Scientist: The target is a Roadblock/LAMTOR2 domain-containing protein from Natrinema.

Target sequence: MGTIENTSTFAEFDADAVLEKLREIAGGQILTVAEYDAETYNIMYMDDQMGHQLGDAVDIEELADRIHSDYRLDFTEKEMYEDVYSELGEVRAFAVFFEGNTIFRFVGETTGLYVSLTMDAPFNAVIEAVSDIIEDA

Starting minibinder sequence: MTEPERRAADFLYRKLSEGLSEEDRRELKGLIEELKEALDRGSERAAEEVMAEIKRHMERVYRRDGREDIESMVRFVEKAKELIMFLLRASQ

In silico complex, binder last:
Amino acid sequence: MGTIENTSTFAEFDADAVLEKLREIAGGQILTVAEYDAETYNIMYMDDQMGHQLGDAVDIEELADRIHSDYRLDFTEKEMYEDVYSELGEVRAFAVFFEGNTIFRFVGETTGLYVSLTMDAPFNAVIEAVSDIIEDA
Amino acid sequence: MTEPERRAADFLYRKLSEGLSEEDRRELKGLIEELKEALDRGSERAAEEVMAEIKRHMERVYRRDGREDIESMVRFVEKAKELIMFLLRASQ
């Protein structure tokens, strides 16, 4: 069990099914899963280990607000890349590889899914599984 | 100017020109043409300067009009600048 566990409330795709699939694929390698759109976010899962890495002095809500202020732009950025590189098809996700974890942002038309994973997670399997669910929606 | 650079400049114009008056749109279009000229020359410094002018023009318009989404607009311009500068450097 993680520190936070909430069901999906607004994603246009089945984010609860995505989280269930991620648990099957990556299990304990999942650090955070959140749904978001341009207005708000909902942290669906946060691992206890993630809380310890952030330390006791970090206000998780304030950090999440700052992160969301950047990621609310993902939908416009997706559109920009799809226009600039129209030959390459749709953007599935943006990714950042940190020294200790990896963050994927899977971007649909108006809602997205933030997925943070440990470095040894099976990234290709995660990308395919999440994208399949988002594209089926 | 490469095709991706042209597409990025055109996208920037389309997004920023939404909802602008004819006068404000005309000034923005002029700045976009200056950006394209800088990209044609391959001048990183000139492109950065024009992007700063585009940002200042949009800030003036948004402040004059009392728009609440000025921070989102500024962040978008910065993200577009990052992509455009990347494309320019990659073509050198």
């Amino acid at each position: 069990m993680g520190t936070i566990e909430n069901t999906s409330t607004f994603a246009e795709f089945d984010a609860d099914a995505v989280l269930e699939k991620l648990r099957e694929i990556a299990g304990g390698q999942i650090l955070t899963v959140a749904e978001y759109d341009a207005e708000t976010y909902n942290i669906m899962y946060m691992d206890d280990q993630m809380g310890h890495q952030l330390g006791d002095a970090v206000d998780i809500e304030e950090l999440a607000d700052r992160i969301h202020s950047d990621y609310r732009l993902d939908f416009t950025e997706k559109e920009m890349y799809e226009d600039v590189y129209s030959e390459l098809g749709e953007v599935r996700a943006f990714a950042v590889f940190f020294e200790g974890n990896t963050i994927f942002r899977f971007v649909g038309e108006t809602t997205g899914l933030y997925v943070s994973l440990t470095m040894d997670a099976p990234f290709n399997a995660v990308i395919e599984a999440v994208s399949d669910i988002i594209e089926d929606a | 100017m490469t095709e991706p650079e042209r597409r990025a400049a055109d996208f920037l114009y389309r997004k920023l020109s939404e909802g602008l008056s004819e006068e404000d749109r005309r000034e923005l279009k002029g700045l976009i043409e200056e950006l394209k000229e800088a990209l044609d020359r391959g001048s990183e410094r000139a492109a950065e300067e024009v992007m700063a002018e585009i940002k200042r023009h949009m800030e003036r318009v948004y402040r004059r009009d009392g728009r609440e989404d000025i921070e989102s607009m500024v962040r978008f311009v910065e993200k577009a600048k990052e992509l455009i500068m990347f494309l320019l450097r990659a073509s050198q």

All structures here are computed, so every effect on binding is a prediction rather than a measurement.

What happens in the first trial, with Ser72Asp in the binder's helix 4?

Colleague: Computed binding goes up, and this design becomes the current lead. Serine only grazes the target's Arg72 and Leu73, whereas aspartate forms a salt bridge with the arginine and packs against the leucine. Fuller contact with that pair probably accounts for the gain.

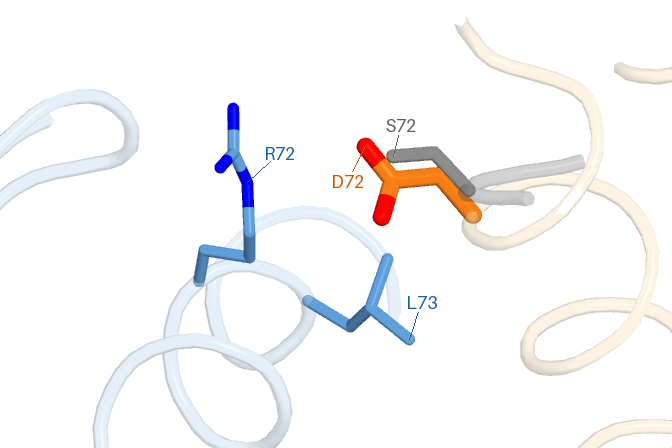
Ser72Asp beside target Arg72 and Leu73, with the old side chain in gray, the new one in orange and target residues in blue. Dashes in these pictures mark polar contacts in a single prediction; the discussion ignores those that don't recur across predictions.

Scientist: With Asp72 in place, what does Ala80Phe do in the same helix?

Colleague: It takes computed binding down, so alanine stays. Alanine just brushes the target's Met80, and phenylalanine packs against it. That added contact doesn't explain the loss, though the ring may be too bulky for this spot.

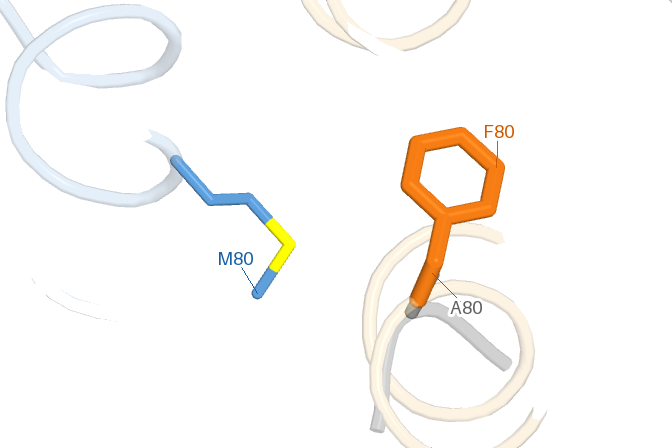
Ala80Phe with the target's Met80.

Scientist: How about Phe11Met, in helix 1?

Colleague: Computed binding drops sharply, and the current lead keeps Phe11. Its ring lies across Thr76, Glu79, Met80 and Asp83 on the target's helix, while methionine retains only Met80. Both side chains are hydrophobic, but a slender, flexible one seems unable to cover the patch as a broad ring does.

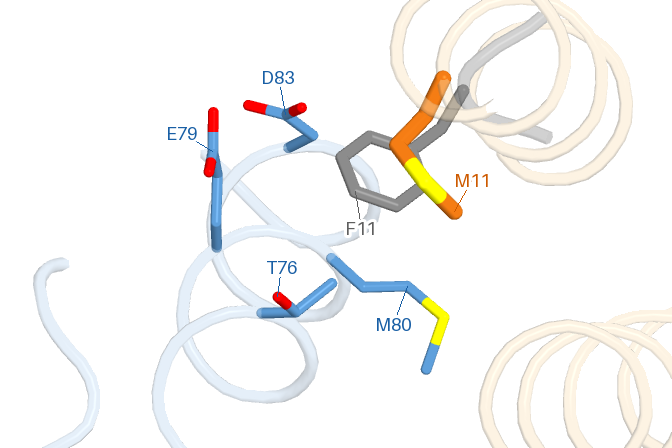
Phe11Met with target Thr76, Glu79, Met80 and Asp83.

Scientist: And Leu87Trp, toward the end of helix 4?

Colleague: That sends computed binding far down, so it is discarded. Leucine rests against the target's Tyr85. Tryptophan reaches Tyr81 and Val84 as well and hydrogen bonds to Tyr85. Elsewhere, though, binder Arg7 loses a hydrogen bond to target Ser86, binder Arg14 a salt bridge to target Glu79, and binder Lys79 its packing against target Leu73. Accommodating the large ring may disturb the wider interface.

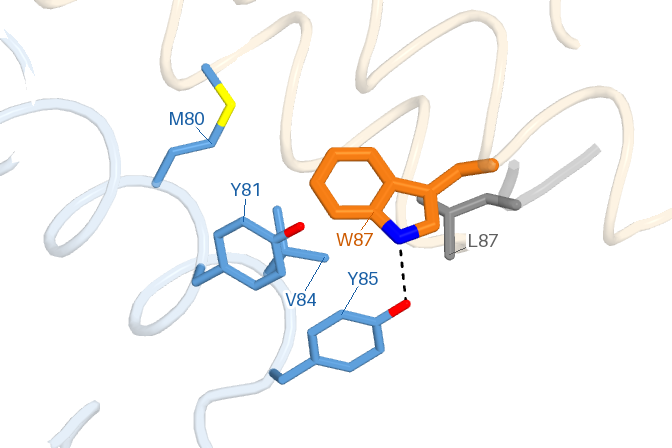
Leu87Trp with target Met80, Tyr81, Val84 and Tyr85.

Scientist: Back in helix 1, what comes of Phe11Asp?

Colleague: Computed binding falls steeply, and phenylalanine is retained. The mutant cannot be placed reliably on the target, so its contacts are unknown. A short, negative side chain is plausibly a poor substitute for a ring lying against the target's hydrophobic Met80 and acidic Glu79 and Asp83.

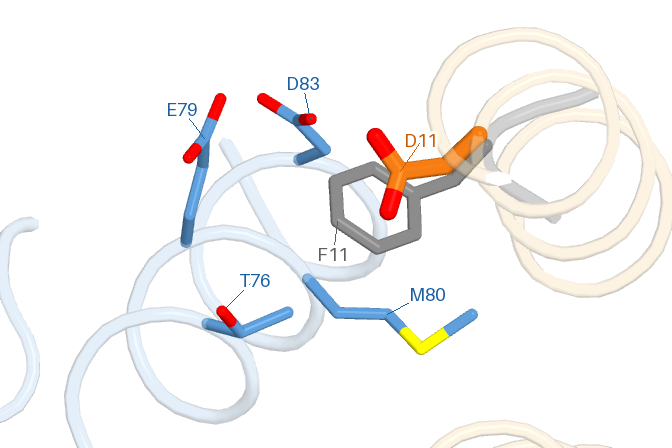
Phe11Asp with target Thr76, Glu79, Met80 and Asp83.

Scientist: What about Pro4Arg, near the start of that helix?

Colleague: Computed binding rises, and Arg4 joins Asp72 in the current lead. Proline hardly reaches the target's Val84. Arginine packs against both Val84 and the loop residue Tyr85, and forms a salt bridge with Glu87. The binder's Leu87 loses its packing against Tyr85, but the longer reach from position 4 appears to more than compensate.

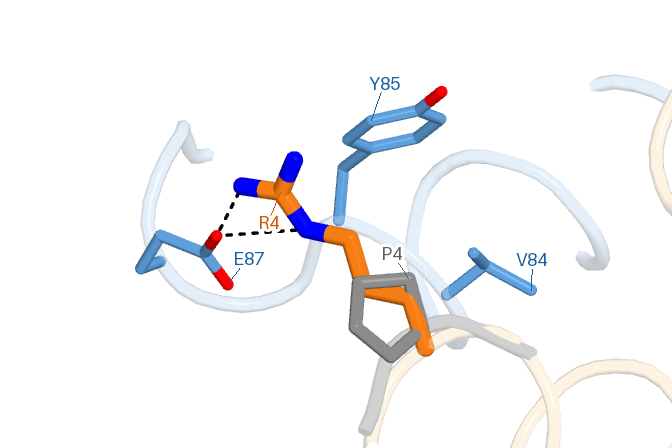
Pro4Arg with target Val84, Tyr85 and Glu87.

Scientist: How does that design respond to Phe86Glu in helix 4?

Colleague: Computed binding holds about level, so the mutation isn't carried forward. Phenylalanine only skims the target's Tyr85, and glutamate only skims Tyr81. With so little contact either way, even a large change in chemistry seems to matter little.

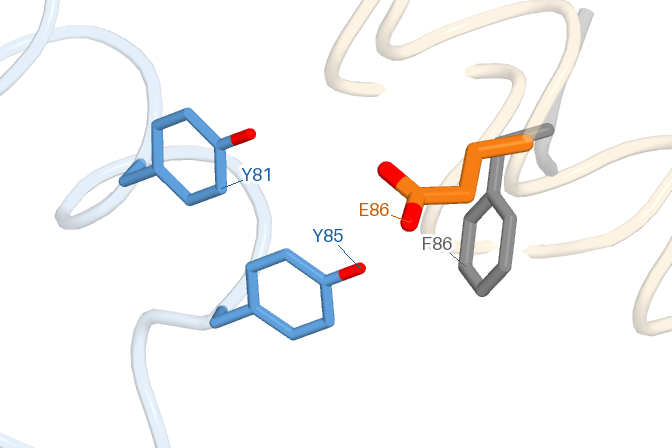
Phe86Glu with target Tyr81 and Tyr85.

Scientist: What does the trial of Arg14Ser in helix 1 show?

Colleague: There is little change in computed binding, and the current lead stands. Arginine forms a salt bridge with the target's Asp83, while serine makes no lasting contact. The bridge apparently adds little, perhaps because pairing two charges also costs them favorable interactions with water.

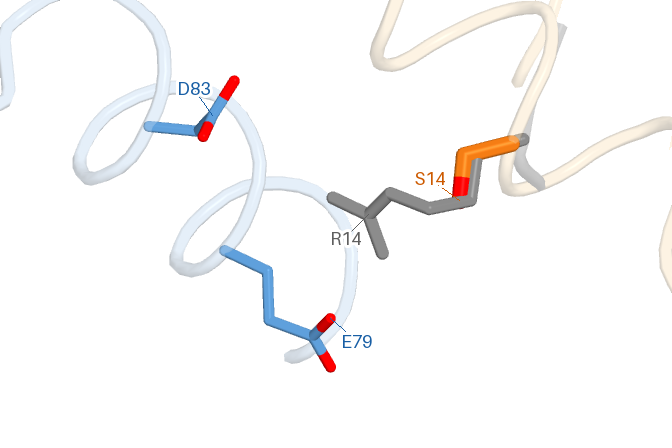
Arg14Ser with target Glu79 and Asp83.

Scientist: Returning to helix 4, how does Asp72Ile fare?

Colleague: Computed binding is about the same, so Asp72 stays. Isoleucine gives up the salt bridge with the target's Arg72, but packs against both that residue and Leu73. Arginine has a hydrocarbon stretch that a nonpolar neighbor can lean on. This suggests that engaging the pair matters more than carrying a negative charge.

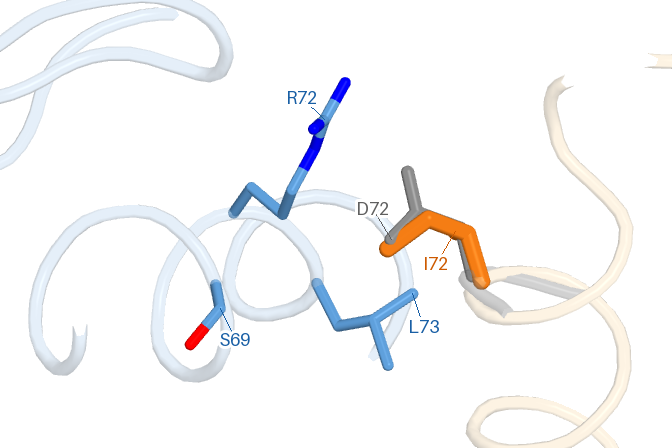
Asp72Ile with target Ser69, Arg72 and Leu73.

Scientist: And Lys15Thr in helix 1?

Colleague: It leaves computed binding essentially unchanged, and lysine is kept. The salt bridge to the target's Glu79 disappears, and the shorter threonine makes only glancing contact with Thr76. Like the neighboring bridge from binder Arg14, this one looks dispensable when removed alone.

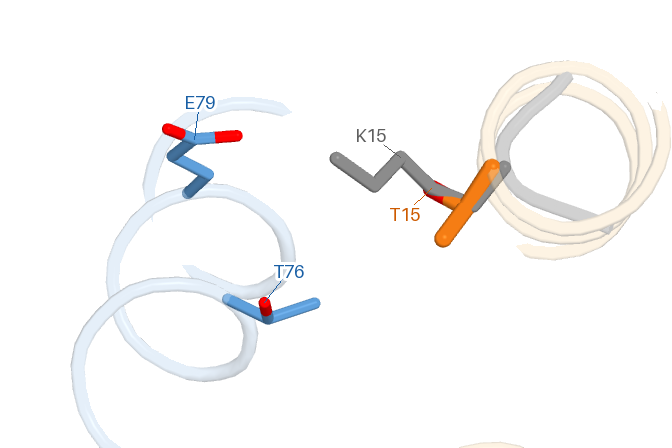
Lys15Thr with target Thr76 and Glu79.

Scientist: What is the effect of Phe76Trp in helix 4?

Colleague: Computed binding hardly moves, so Phe76 remains. Either ring packs against the target's Thr76. With tryptophan, the binder's Lys15 gains packing against Thr76, its Arg75 a hydrogen bond to target Ser69, and its Lys79 a salt bridge to target Asp70. Meanwhile, binder Phe11 and Lys79 stop packing against target Thr76 and Glu77, respectively. These shifts may roughly cancel.

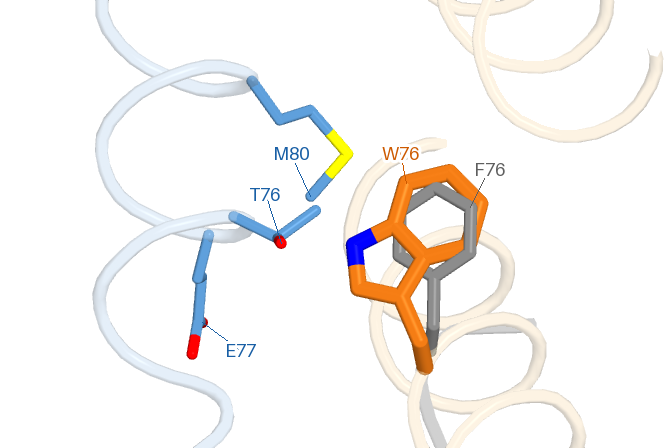
Phe76Trp with target Thr76, Glu77 and Met80.

Scientist: Where does Arg7Gly, in helix 1, take the design?

Colleague: Computed binding goes down, and the current lead keeps Arg7. Arginine packs against the target's Val84, hydrogen bonds to its backbone and to Ser86, and forms a salt bridge with Glu87. Glycine merely grazes Asp83 and Val84, and binder Leu83 also loses its packing against target Tyr85. Losing that network is the likely cause, though glycine can also loosen a helix.

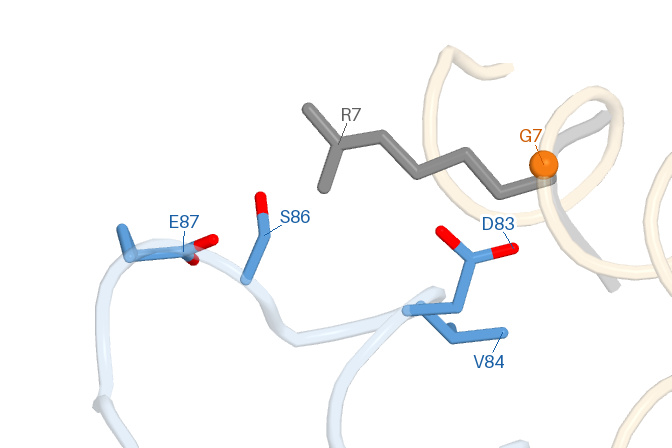
Arg7Gly with target Asp83, Val84, Ser86 and Glu87.

Scientist: What happens with Phe76Leu in helix 4?

Colleague: Computed binding stays roughly where it is, as does the current lead. Phenylalanine packs against the target's Thr76, while leucine touches Leu73 and Thr76 only lightly. Neither an aromatic ring nor close packing against Thr76 seems essential at this position.

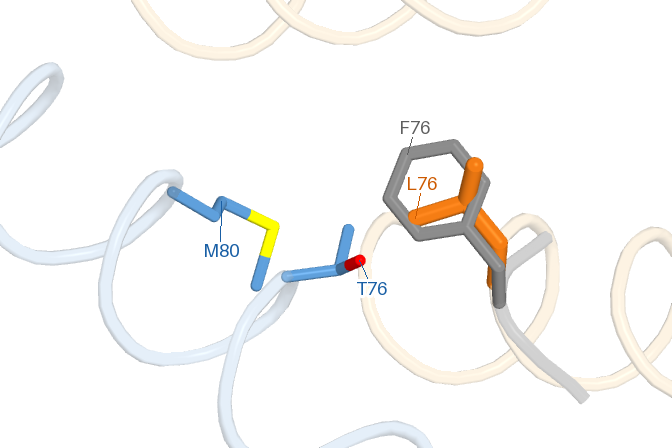
Phe76Leu with target Thr76 and Met80.

Scientist: And Phe76Ser at the same position?

Colleague: Computed binding goes down a long way, so serine is rejected. It has no stable contact with the target, and binder Phe11 also comes off target Thr76. Those losses alone don't explain the drop, since leucine makes little contact and tryptophan also costs that Phe11 contact. The tolerated residues share hydrophobic bulk, which may support the binder's own packing at the interface.

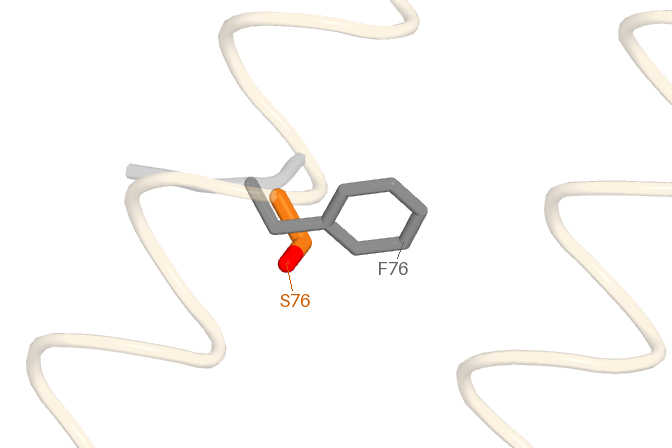
Phe76Ser, with the old binder superimposed on the new pose and no target residue near enough to draw.

Scientist: Further along helix 4, what does Leu83Tyr do?

Colleague: It brings a large fall in computed binding, and leucine stays. Leu83 nestles among the target's Met80, Tyr81, Val84 and Tyr85. The tyrosine variant has no dependable modeled placement, so any explanation is tentative, but a longer, rigid side chain with a polar tip may not fit that hydrophobic cluster.

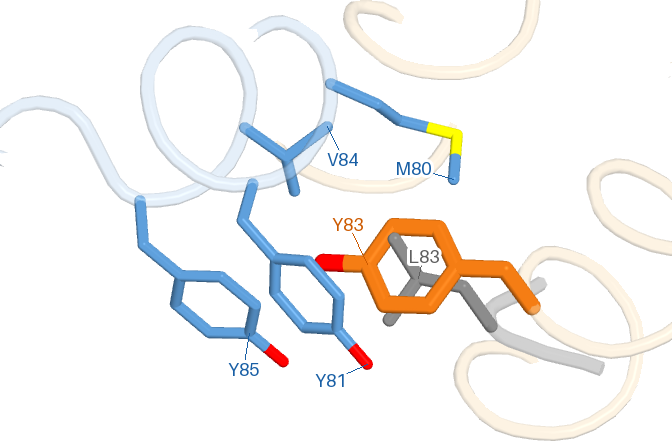
Leu83Tyr with target Met80, Tyr81, Val84 and Tyr85.

Scientist: How does the Arg7Gln trial in helix 1 turn out?

Colleague: Computed binding declines, so arginine is retained. Glutamine still packs against the target's Val84, but lacks the hydrogen bonds to its backbone and Ser86, and the salt bridge with Glu87. Binder Arg4 picks up the backbone bond and binder Arg75 bonds to target Ser69, while binder Leu83 loses target Tyr85. Together with the glycine result, this suggests that arginine's reach and charged tip matter here.

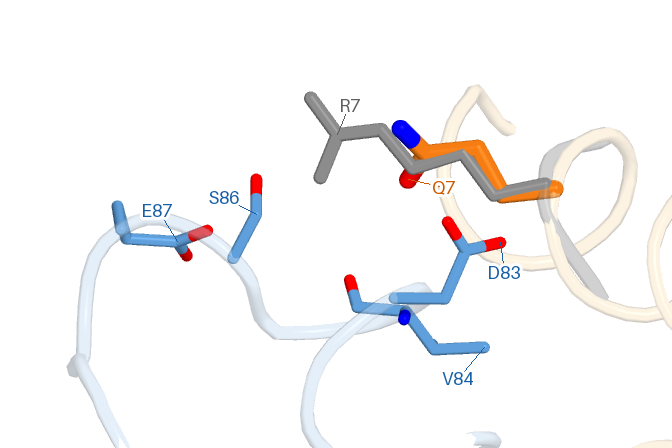
Arg7Gln with target Asp83, Val84, Ser86 and Glu87.

Scientist: What about Phe86Tyr in helix 4?

Colleague: Computed binding is nearly unchanged, and the mutation is left out. Both rings make only faint contact with the target's Tyr85. As with glutamate, the result fits a position on the fringe of the interface.

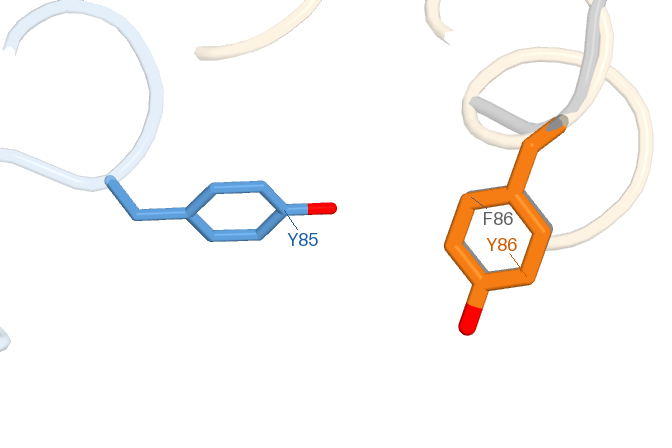
Phe86Tyr with the target's Tyr85.

Scientist: And Leu83Ala, in that same helix?

Colleague: With alanine, computed binding goes down, so the current lead keeps Leu83. Of leucine's contacts with target Met80, Tyr81, Val84 and Tyr85, only Met80 survives, and binder Phe11 loses its packing against target Thr76. Alanine is probably too small to fill a site that leucine fits and tyrosine may overfill.

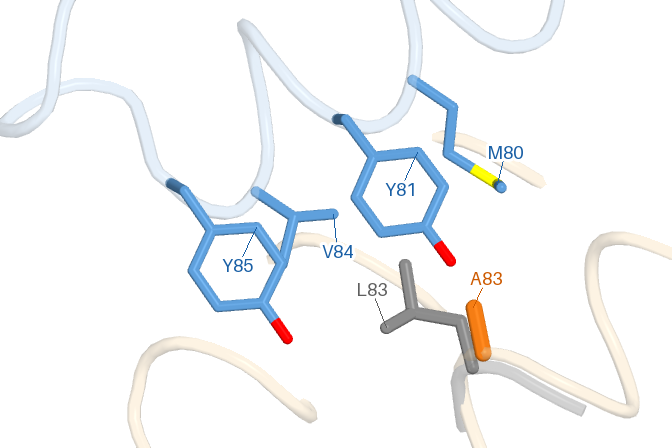
Leu83Ala with target Met80, Tyr81, Val84 and Tyr85.

Scientist: What follows from Arg4Tyr in helix 1?

Colleague: Computed binding remains about even, and Arg4 stays. Tyrosine preserves the packing against target Val84 and Tyr85 without the salt bridge to Glu87. The binder also loses Arg7's hydrogen bond to target Ser86, Phe11's packing against target Thr76 and Leu83's against target Tyr85, at no evident net cost. The packing shared by arginine and tyrosine may therefore be their main advantage over proline.

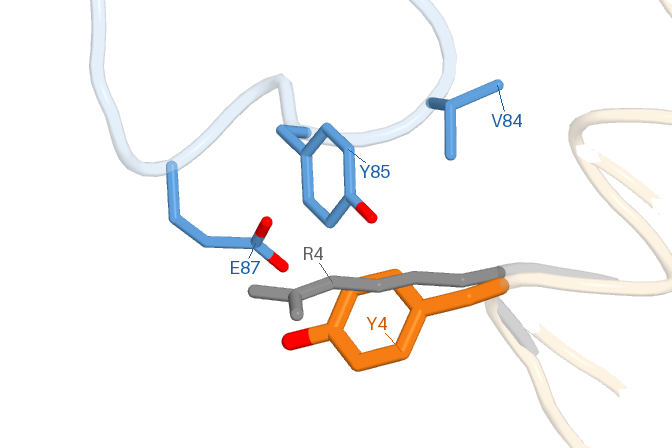
Arg4Tyr with target Val84, Tyr85 and Glu87.

Scientist: Which design comes out best overall?

Colleague: The one carrying Pro4Arg and Ser72Asp. Its computed binding is far above that of the starting design, and its interface is predicted with confidence.

Final sequence: MTERERRAADFLYRKLSEGLSEEDRRELKGLIEELKEALDRGSERAAEEVMAEIKRHMERVYRRDGREDIEDMVRFVEKAKELIMFLLRASQ

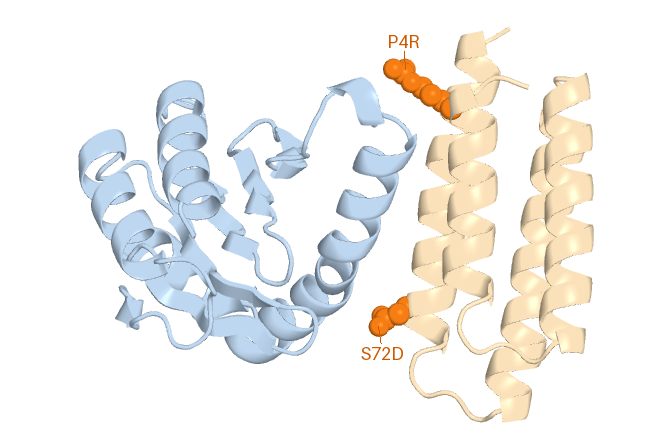
The whole final complex, with the target in pale blue, the binder in pale orange and the side chains from Pro4Arg and Ser72Asp as orange spheres.

Scientist: So what does this target want from a binder?

Colleague: The predictions favor a well-fitted hydrophobic center, presented by binder helices 1 and 4 to the target's mostly helical stretch from Ser69 to Glu87. On the binder, that means phenylalanine's broad ring at position 11, leucine at 83, and a sizable hydrophobic residue at 76, where phenylalanine, tryptophan and leucine all serve. Alongside them, arginine at 7 engages target Val84, Ser86 and Glu87.

They also favor side chains that reach the target at both ends of the site. Arginine or tyrosine at binder position 4 covers target Val84 and Tyr85, and aspartate or isoleucine at binder position 72 meets target Arg72 and Leu73. Binder positions 14, 15 and 86 tolerate the individual mutations tried. Binder Arg75 and Lys79 form salt bridges with target Asp70 and Glu77, but their importance is untested.

The binder mutations to avoid are methionine or aspartate at 11, serine at 76, alanine or tyrosine at 83, and glycine or glutamine at 7. The same goes for phenylalanine at 80 and tryptophan at 87, which add local contact yet bring computed binding down.